Side-chain changes in an antibody Fv against a Pseudomonas hemerythrin domain

Target, a hemerythrin domain-containing protein from Pseudomonas syringae group genomosp. 2: MNIFEALRESHDRQRGYADALIQTSGDSVEREKAYKQLKDELQAHETAEERFFYIPLMAHDNGVDLSRHAISEHHEMDEMMEELDEAEMSSPAWLATAKKLSEKVHHHLKDEPPRVS

Starting Fv: VH: EVQLVESGGALVQPGRSLRLSCAASGFTFSDKFMHWVRQAPGKGLEWVSGIKSGGDPLGYADSVKGRFTISRDNAKNSLYLQVNSLRAEDTALYYCVKLGLKFDISEIKLVANNYWGQGTLVTVSS VL: DIVMTQFPLSLPVTPGEPASISCRSSQSLQLIDGISLLDWYLQKPGQSPQLLIYLASNRFSGVPDRFSGSGSGTDFTLKISRVEAEDVGVYYCMQSQGLPTFGQGTRLEIK

Here is the predicted structure of the unmutated complex.
């Protein structure tokens, strides 16, 4: 399996884990497992994309340009996960942030432009 | 749509100077590297020079070093080539060129983002 | 500078027959695994160069599937499975791993 195929399969897992997470309730074993699956997958995927695509391509000086929008979205998702790590898993605030993270994952994987006025 | 429109080519005597311009539209010019490529009549393509988004030159072909200077004005979406001490062998059609790749996150692939202008003709003749 | 060498420089072809053009670089054009910074252009008579193939093997939008590119590292090939009259022109390989450079060009003609 080449890196392109691996990243595409990771996208499918990310969508699945994000959907599963927002279907959980309370501070439950199911929620803890669903969040761990999503977090682990997102962190591994972000690292792979940055290491194997963005960093080598952005370091190349000779006429290659790239959209940097995806790295900004990686940072936003990391911040949401930091909030989830610090919040009470049973709280309404936790679920609200988890829903925002799920929305950002789906938006990121569609490569849609940022919502602006 | 992306457009690159060159101007400033002329018929001049050896030893003279010209300033070539390229007006860019349809993309965020200030974020992109830009290039000049030339083609002498009946000859192949020759890269001349390139410039980073911030205005630092990428370099120059050996045949033009010391005589040509690339520059840009990001506020005007314009690329320039100052061509000094012109020689007969500088006679060519000069193209403004954007080279690049775009990463498609949804399909995990790189897609070409290259554009060429129509060229501006410099003729150096006594 | 990375030197690009094309072969052959002149390629007369009978319509309907295949054609193959080789391009060799003096240095590896591989940026990352699976990515070689090698493009193929066609310049038809009286026109600006048109992109055919990018990253060694990807057809640009609108390019017929009779055009294919292959190779990696330093050795690259453009193939046309069945040459048509509209394919006449000069083919250039270009690298962007270093400062951009072109091959000498291959003139494809119908004989």
């Amino acid at each position: 399996m080449n890196i392109f195929e691996a990243l595409r399969e990771s996208h499918d897992r990310q969508r699945g884990y994000a959907d599963a997470l927002i279907q959980t309730s309370g501070d439950s074993v199911e929620r803890e497992k669903a969040y761990k699956q999503l977090k682990d997958e997102l962190q591994a995927h972000e690292t792979a994309e940055e290491r194997f695509f963005y960093i080598p391509l952005m370091a190349h000086d000779n006429g290659v340009d790239l959209s940097r929008h995806a790295i900004s979205e990686h940072h936003e998702m990391d911040e949401m996960m930091e909030e989830l790590d610090e919040a009470e898993m049973s709280s309404p605030a936790w679920l609200a942030t988890a829903k925002k993270l799920s929305e950002k994952v789906h938006h990121h994987l569609k490569d849609e432009p940022p919502r602006v006025s | 749509e992306v457009q690159l429109v060159e101007s400033g080519g002329a018929l001049v005597q050896p030893g003279r100077s010209l300033r070539l311009s390229c007006a860019a539209s349809g993309f965020t010019f200030s974020d992109k590297f830009m290039h000049w490529v030339r083609q002498a009549p009946g000859k192949g393509l020759e890269w001349v020079s390139g410039i980073k988004s911030g205005g630092d030159p990428l370099g120059y072909a050996d045949s033009v070093k010391g005589r040509f200077t690339i520059s840009r004005d990001n506020a005007k979406n314009s690329l320039y080539l100052q061509v000094n001490s012109l020689r007969a062998e500088d006679t060519a059609l000069y193209y403004c060129v954007k080279l690049g790749l775009k990463f498609d996150i949804s399909e995990i692939k790189l897609v070409a983002n290259n554009y060429w202008g129509q060229g501006t003709l410099v003729t150096v003749s006594s | 500078d990375i030197v690009m060498t094309q072969f052959p420089l002149s390629l007369p072809v009978t319509p309907g027959e295949p054609a193959s053009i080789s391009c060799r670089s003096s240095q590896s054009l591989q940026l990352i695994d699976g990515i070689s910074l090698l493009d193929w252009y066609l310049q038809k008579p009286g026109q600006s160069p048109q992109l055919l193939i990018y990253l060694a093997s990807n057809r640009f939008s609108g390019v017929p599937d009779r055009f294919s590119g292959s190779g990696s590292g330093t050795d690259f090939t453009l193939k046309i499975s069945r040459v048509e009259a509209e394919d006449v022109g000069v083919y250039y390989c270009m690298q962007s791993q270093g400062l951009p450079t072109f091959g000498q060009g291959t003139r494809l003609e119908i004989k």

The site was largely helical. Heavy chain (HC) CDR-H3 lay against target F4, L7, F53, Y54 and L57, light chain (LC) CDR-L1 adjoined it, and CDR-H1 and CDR-H2 faced target residues 61–65. Numbering is sequential along each chain. All structures and binding effects were computed, not measured, and may be mistaken. Each candidate was compared with the parent, the best design up to that point.

1. HC G100H, F103H and D104K, all in CDR-H3, gave a poorer predicted binder. The model could not place it reliably. F103 had rested against target F53 and Y54, an aromatic patch that the more polar histidine may have suited less well. Any benefit of removing the negative charge near target D111 was not enough.

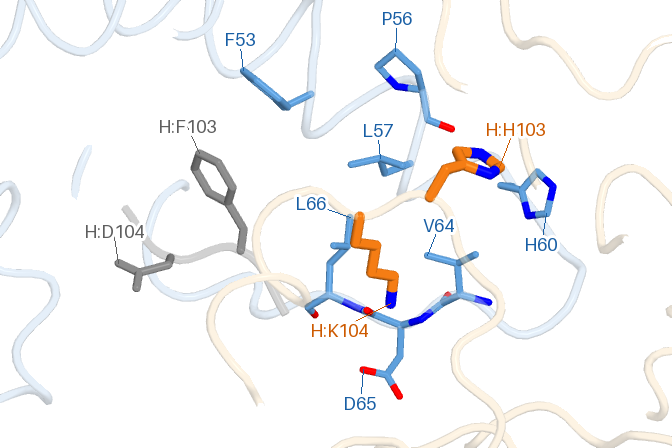
HC F103H and D104K on the parent's pose near target F53, L57 and D65, with old side chains gray, new ones orange and target residues blue. In every panel, a dashed line is a polar contact in that particular model; the text follows the consensus of the predictions, so the two can differ.

2. HC F33Y, I105P and S106A were predicted to improve binding. Y33 in CDR-H1 still met target G63. In CDR-H3, P105 kept target A70 and H108 but left D111, while A106 added target L109 to the K110 contact. Proline may have stiffened the loop, and alanine plausibly suited a leucine neighbour better than serine. This candidate became the parent.

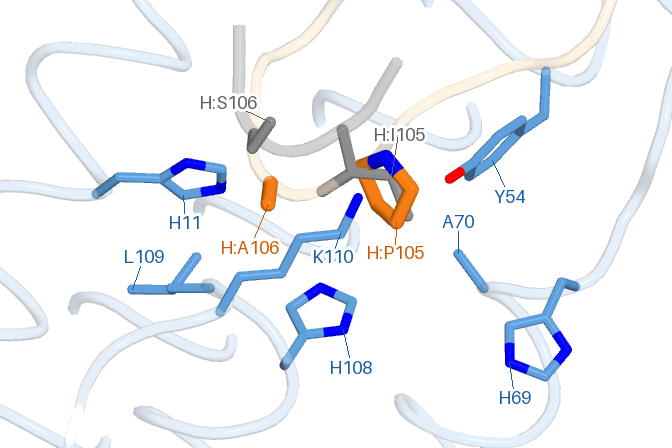
HC I105P and S106A with target A70, H108, L109 and K110.

3. With HC K52H and I108W and LC Q97N, the Fv was much less likely to bind, by the model. No dependable pose emerged. HC K52 had formed a salt bridge with target D61, which a mostly neutral histidine would struggle to keep. HC I108 had nestled among target F4, L7, R8 and H11, where tryptophan may have been too bulky.

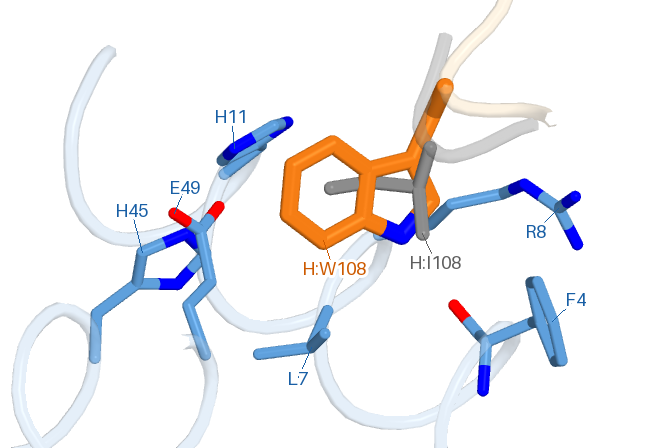
HC I108W on the parent's pose, with target F4, L7, R8 and H11.

4. HC K32T and K52N with LC S96D made a far poorer predicted binder. Its placement was uncertain. The HC lysines had met target D65 and D61, and LC S96 had made a backbone hydrogen bond to target H60. Losing two positive charges and adding a negative one probably suited this acidic stretch badly.

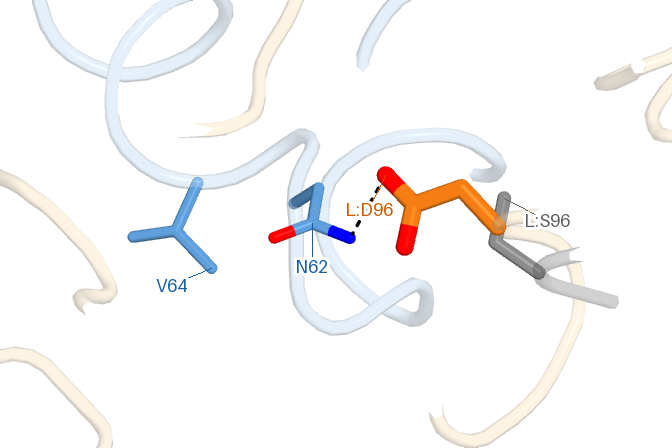
LC S96D with target N62 and V64.

5. HC Y33L, L99Y and L110D were predicted to impair binding severely. Y33 had contacted target G63, which L99 only grazed, and L110 had lain against target L57. No reliable pose was found, but a carboxylate beside that leucine was a plausible liability.

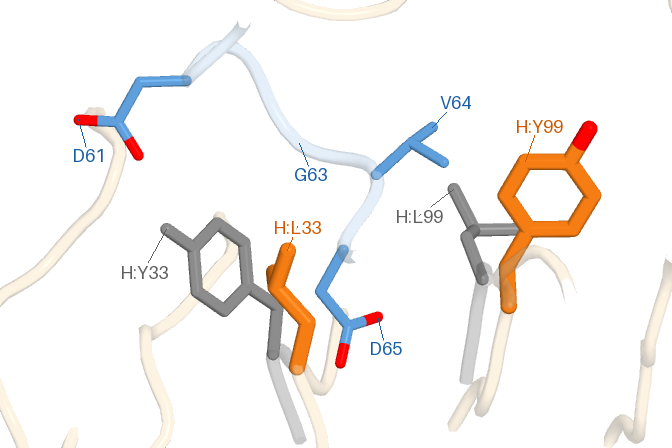
HC Y33L and L99Y on the parent's pose, near target G63, V64 and D65.

6. HC L58F and G100R with LC D33E left the Fv less likely to bind, by the model. The pose was unresolved, and the old contacts explained little: HC L58 skimmed target D61, LC D33 skimmed target N2 and F4, and HC G100 had no lasting partner.

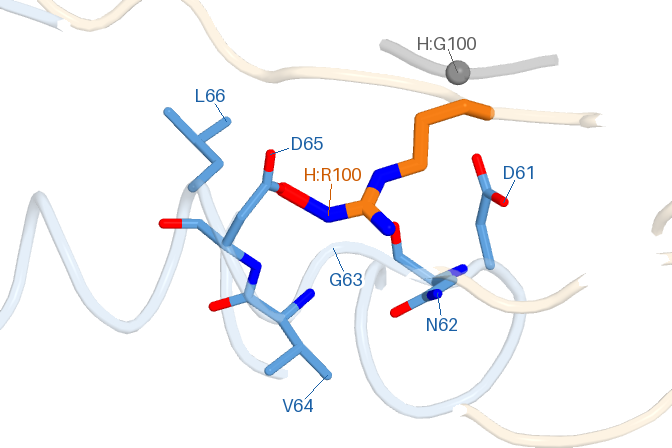
HC G100R near target D61, V64 and D65.

7. Combining HC A106V and I108L with LC D33N produced a much poorer predicted binder. It had no trustworthy pose. Both HC changes stayed nonpolar but altered branching, so shape may have mattered where A106 met target L109 and K110 and where I108 met target F4, L7, R8 and H11.

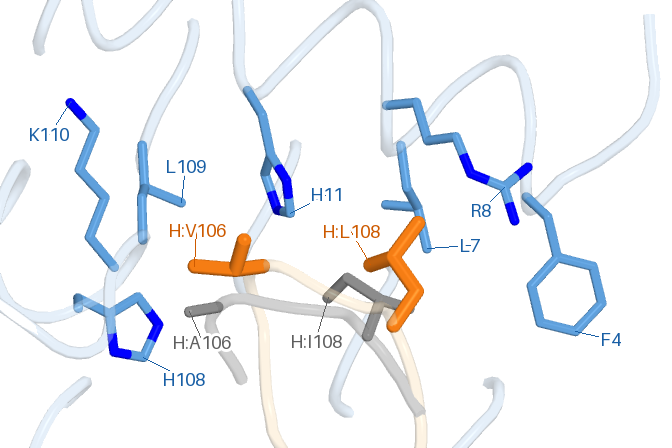
HC I108L and A106V with target F4, L7, R8, H11, L109 and K110.

8. LC D33E and L37I, both in CDR-L1, yielded a better predicted binder. The contacts did not show why. E33 still only brushed target N2 and F4, and I37 exchanged packing against target H60 for glancing contact with N62 and V64. Both changes were carried forward.

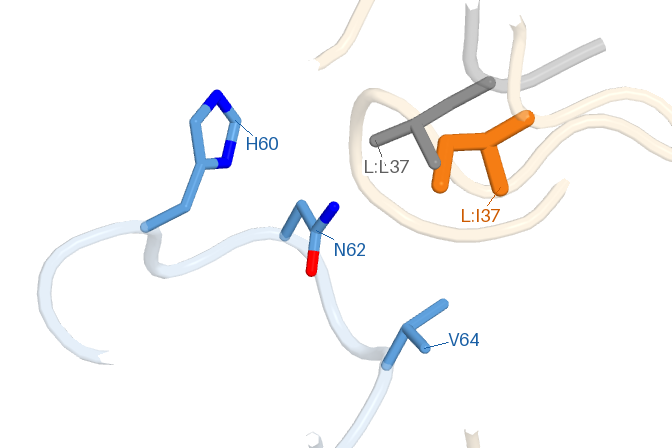
LC L37I with target H60, N62 and V64.

9. LC L31Y, I35L and I37Y made the Fv more likely to bind, by the model. Y31 left target L57 and H60 to lie against P56 and hydrogen-bond to the F52 backbone, a bond that leucine's side chain could not offer. Y37 reached target H60, and L35 stayed on target F4. The pose shifted: HC D31 gained target V64 and a salt bridge to R68, while HC L101 gained target L57 but lost its backbone bond to D65. This candidate became the parent.

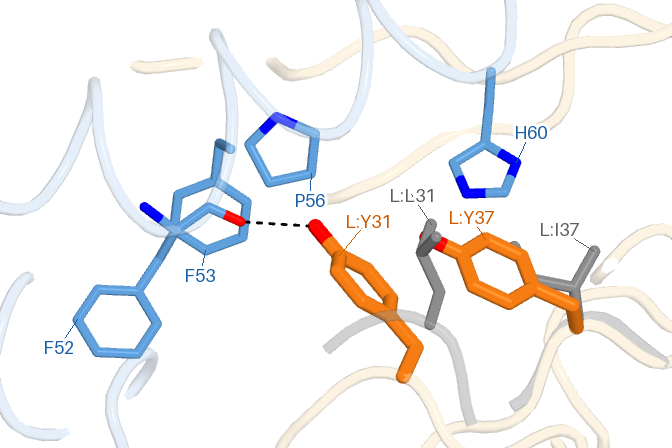
LC L31Y and I37Y near target F52, P56 and H60, with the old binder laid onto the new pose.

10. HC Y33F and P105I with LC E33D, all returns to starting residues, were predicted to impair binding greatly. The model settled on no clear pose. In the parent, LC E33 now lay against target N2, I3 and F4 and hydrogen-bonded to the I3 backbone, which the shorter aspartate might not reach. HC P105 had met target L66 and bonded through its backbone to H11.

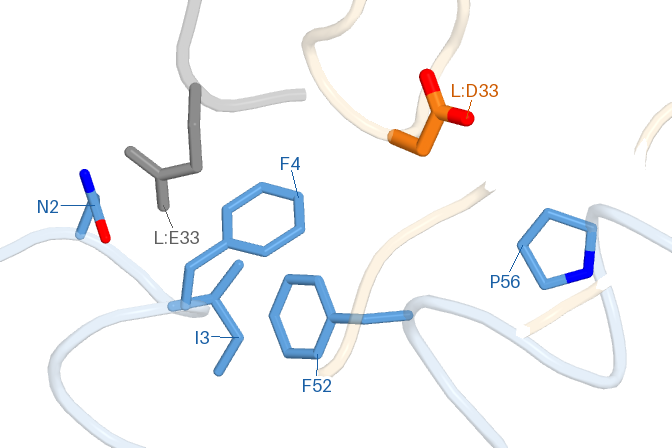
LC E33D on the parent's pose, with target N2, I3 and F4.

11. HC K32A and P105L resulted in a far poorer predicted binder. A32 lost the contact with target N62 and the salt bridge to D65, although HC K98 picked up D65. L105 met target H108 instead of H11 and L66. Its neighbours also let go, HC D104 of target K110 and HC A106 of target H11, suggesting that proline had helped hold the loop's shape.

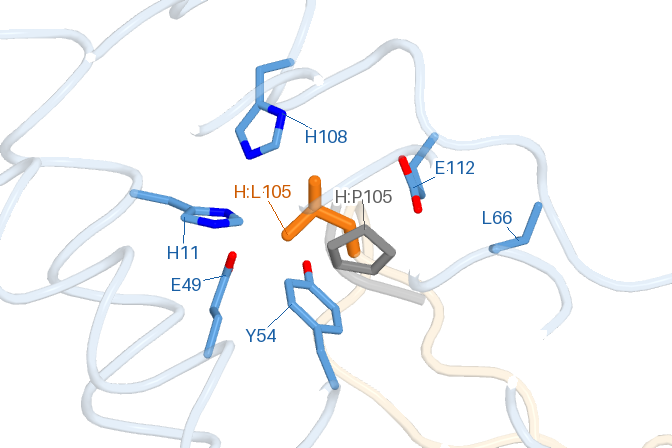
HC P105L with target H11, L66 and H108.

12. With HC A106S, I108R and N113T, the Fv was far less likely to bind, by the model. It adopted a different pose, in which S106 and T113 had no stable partners. R108 made a backbone hydrogen bond to target R51 but sat close to its like charge. Arginine probably fitted poorly in isoleucine's old place, a partly nonpolar patch that already held target R8.

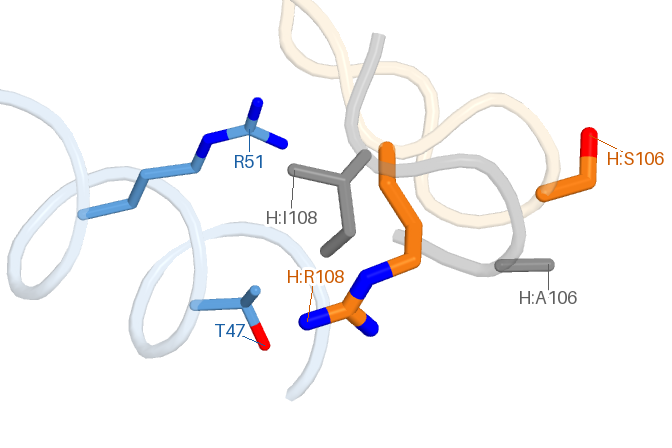
HC I108R and A106S near target T47 and R51, with the old binder laid onto the new pose.

13. HC L101I and I108L were predicted to impair binding. I101 kept target L57 and regained the backbone bond to D65. L108 retained target L7, R8 and H11 but lost F4 and the backbone bond to R8, and HC A106 and E107 lost their backbone bonds too. Moving a methyl branch may have unseated this part of CDR-H3.

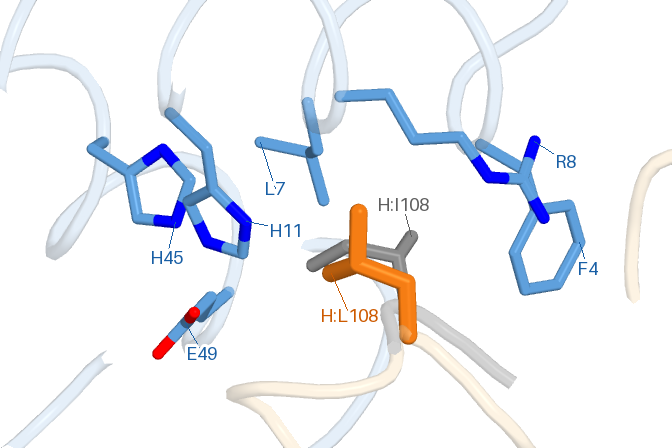
HC I108L with target F4, L7, R8 and H11.

14. HC K32S and LC E33P gave a poorer predicted binder. S32 hardly reached target D65, and P33 gave up target N2, I3 and F4, including the hydrogen bond. As the pose shifted, HC L110 also left target F4. A new salt bridge from HC K98 to target D65 apparently did not compensate.

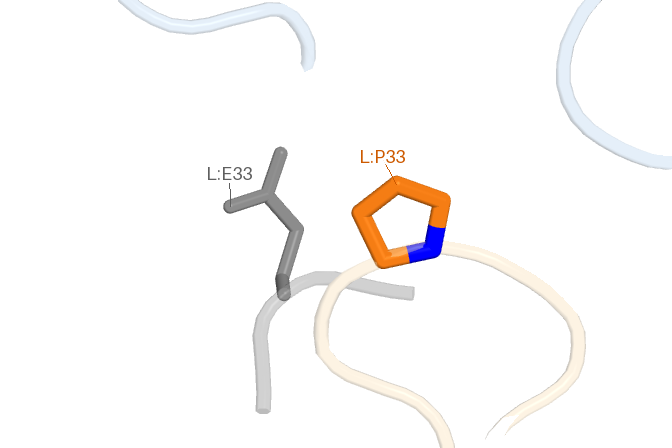
LC E33P, with the old binder laid onto the new pose and no target residue close enough to draw.

15. HC L101F, K102D and D104T were predicted to impair binding sharply. No convincing pose remained. L101 and K102 had lain against target L57 and L66, and D104 had formed a salt bridge with target K110. Threonine could not keep that bridge, and D102 may have been repelled by the acidic stretch nearby.

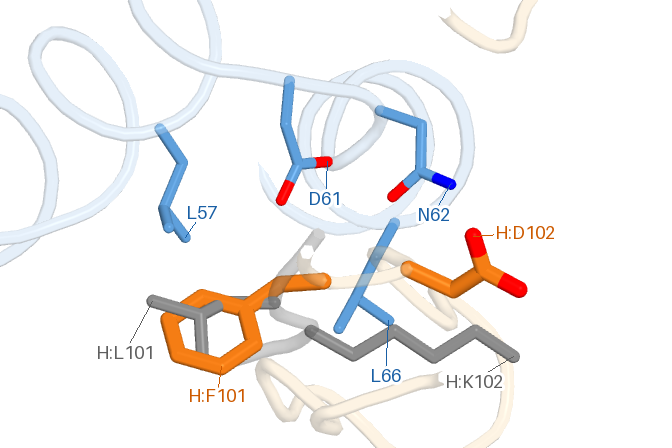
HC L101F and K102D on the parent's pose, near target L57, D61 and L66.

Candidate 9 was the best overall, a far better predicted binder than the start, with a moderately confident interface. It carried HC F33Y, I105P and S106A and LC L31Y, D33E, I35L and L37Y.

Final Fv: VH: EVQLVESGGALVQPGRSLRLSCAASGFTFSDKYMHWVRQAPGKGLEWVSGIKSGGDPLGYADSVKGRFTISRDNAKNSLYLQVNSLRAEDTALYYCVKLGLKFDPAEIKLVANNYWGQGTLVTVSS VL: DIVMTQFPLSLPVTPGEPASISCRSSQSLQYIEGLSYLDWYLQKPGQSPQLLIYLASNRFSGVPDRFSGSGSGTDFTLKISRVEAEDVGVYYCMQSQGLPTFGQGTRLEIK

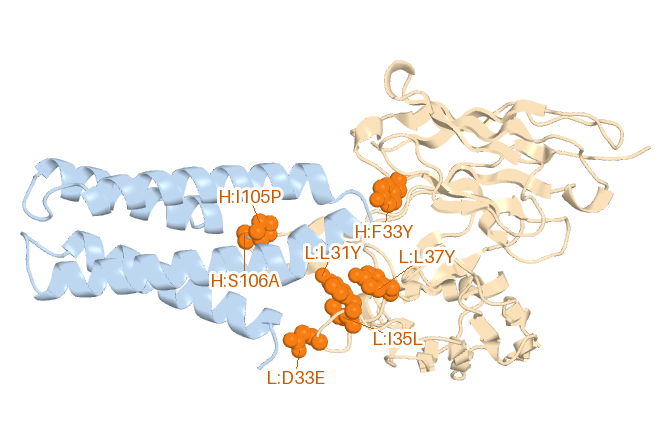
The final complex, with the target pale blue, the binder pale orange and side chains that differ from the start as orange spheres.

No change was tested alone, so each position's preference was inferred. The predictions favored a nonpolar CDR-H3 core: isoleucine at HC 108 against target F4, L7, R8 and H11, phenylalanine at HC 103 against target F53 and Y54, and leucines at HC 101 and 110 against target L57. Proline at HC 105 and alanine at HC 106 suited backbone bonding to target H11. In CDR-L1, they favored tyrosines at LC 31 and 37 for target F52, P56 and H60, aliphatic residues at LC 32 and 35 for target F4, and glutamate at LC 33 for the target's I3 backbone. Around this core, HC D31, K32 and D104 complemented target R68, D65 and K110. The predictions disfavored candidates that put charge or extra bulk into the core, replaced HC I108 even with leucine, or removed the lysines facing the target's acidic stretch.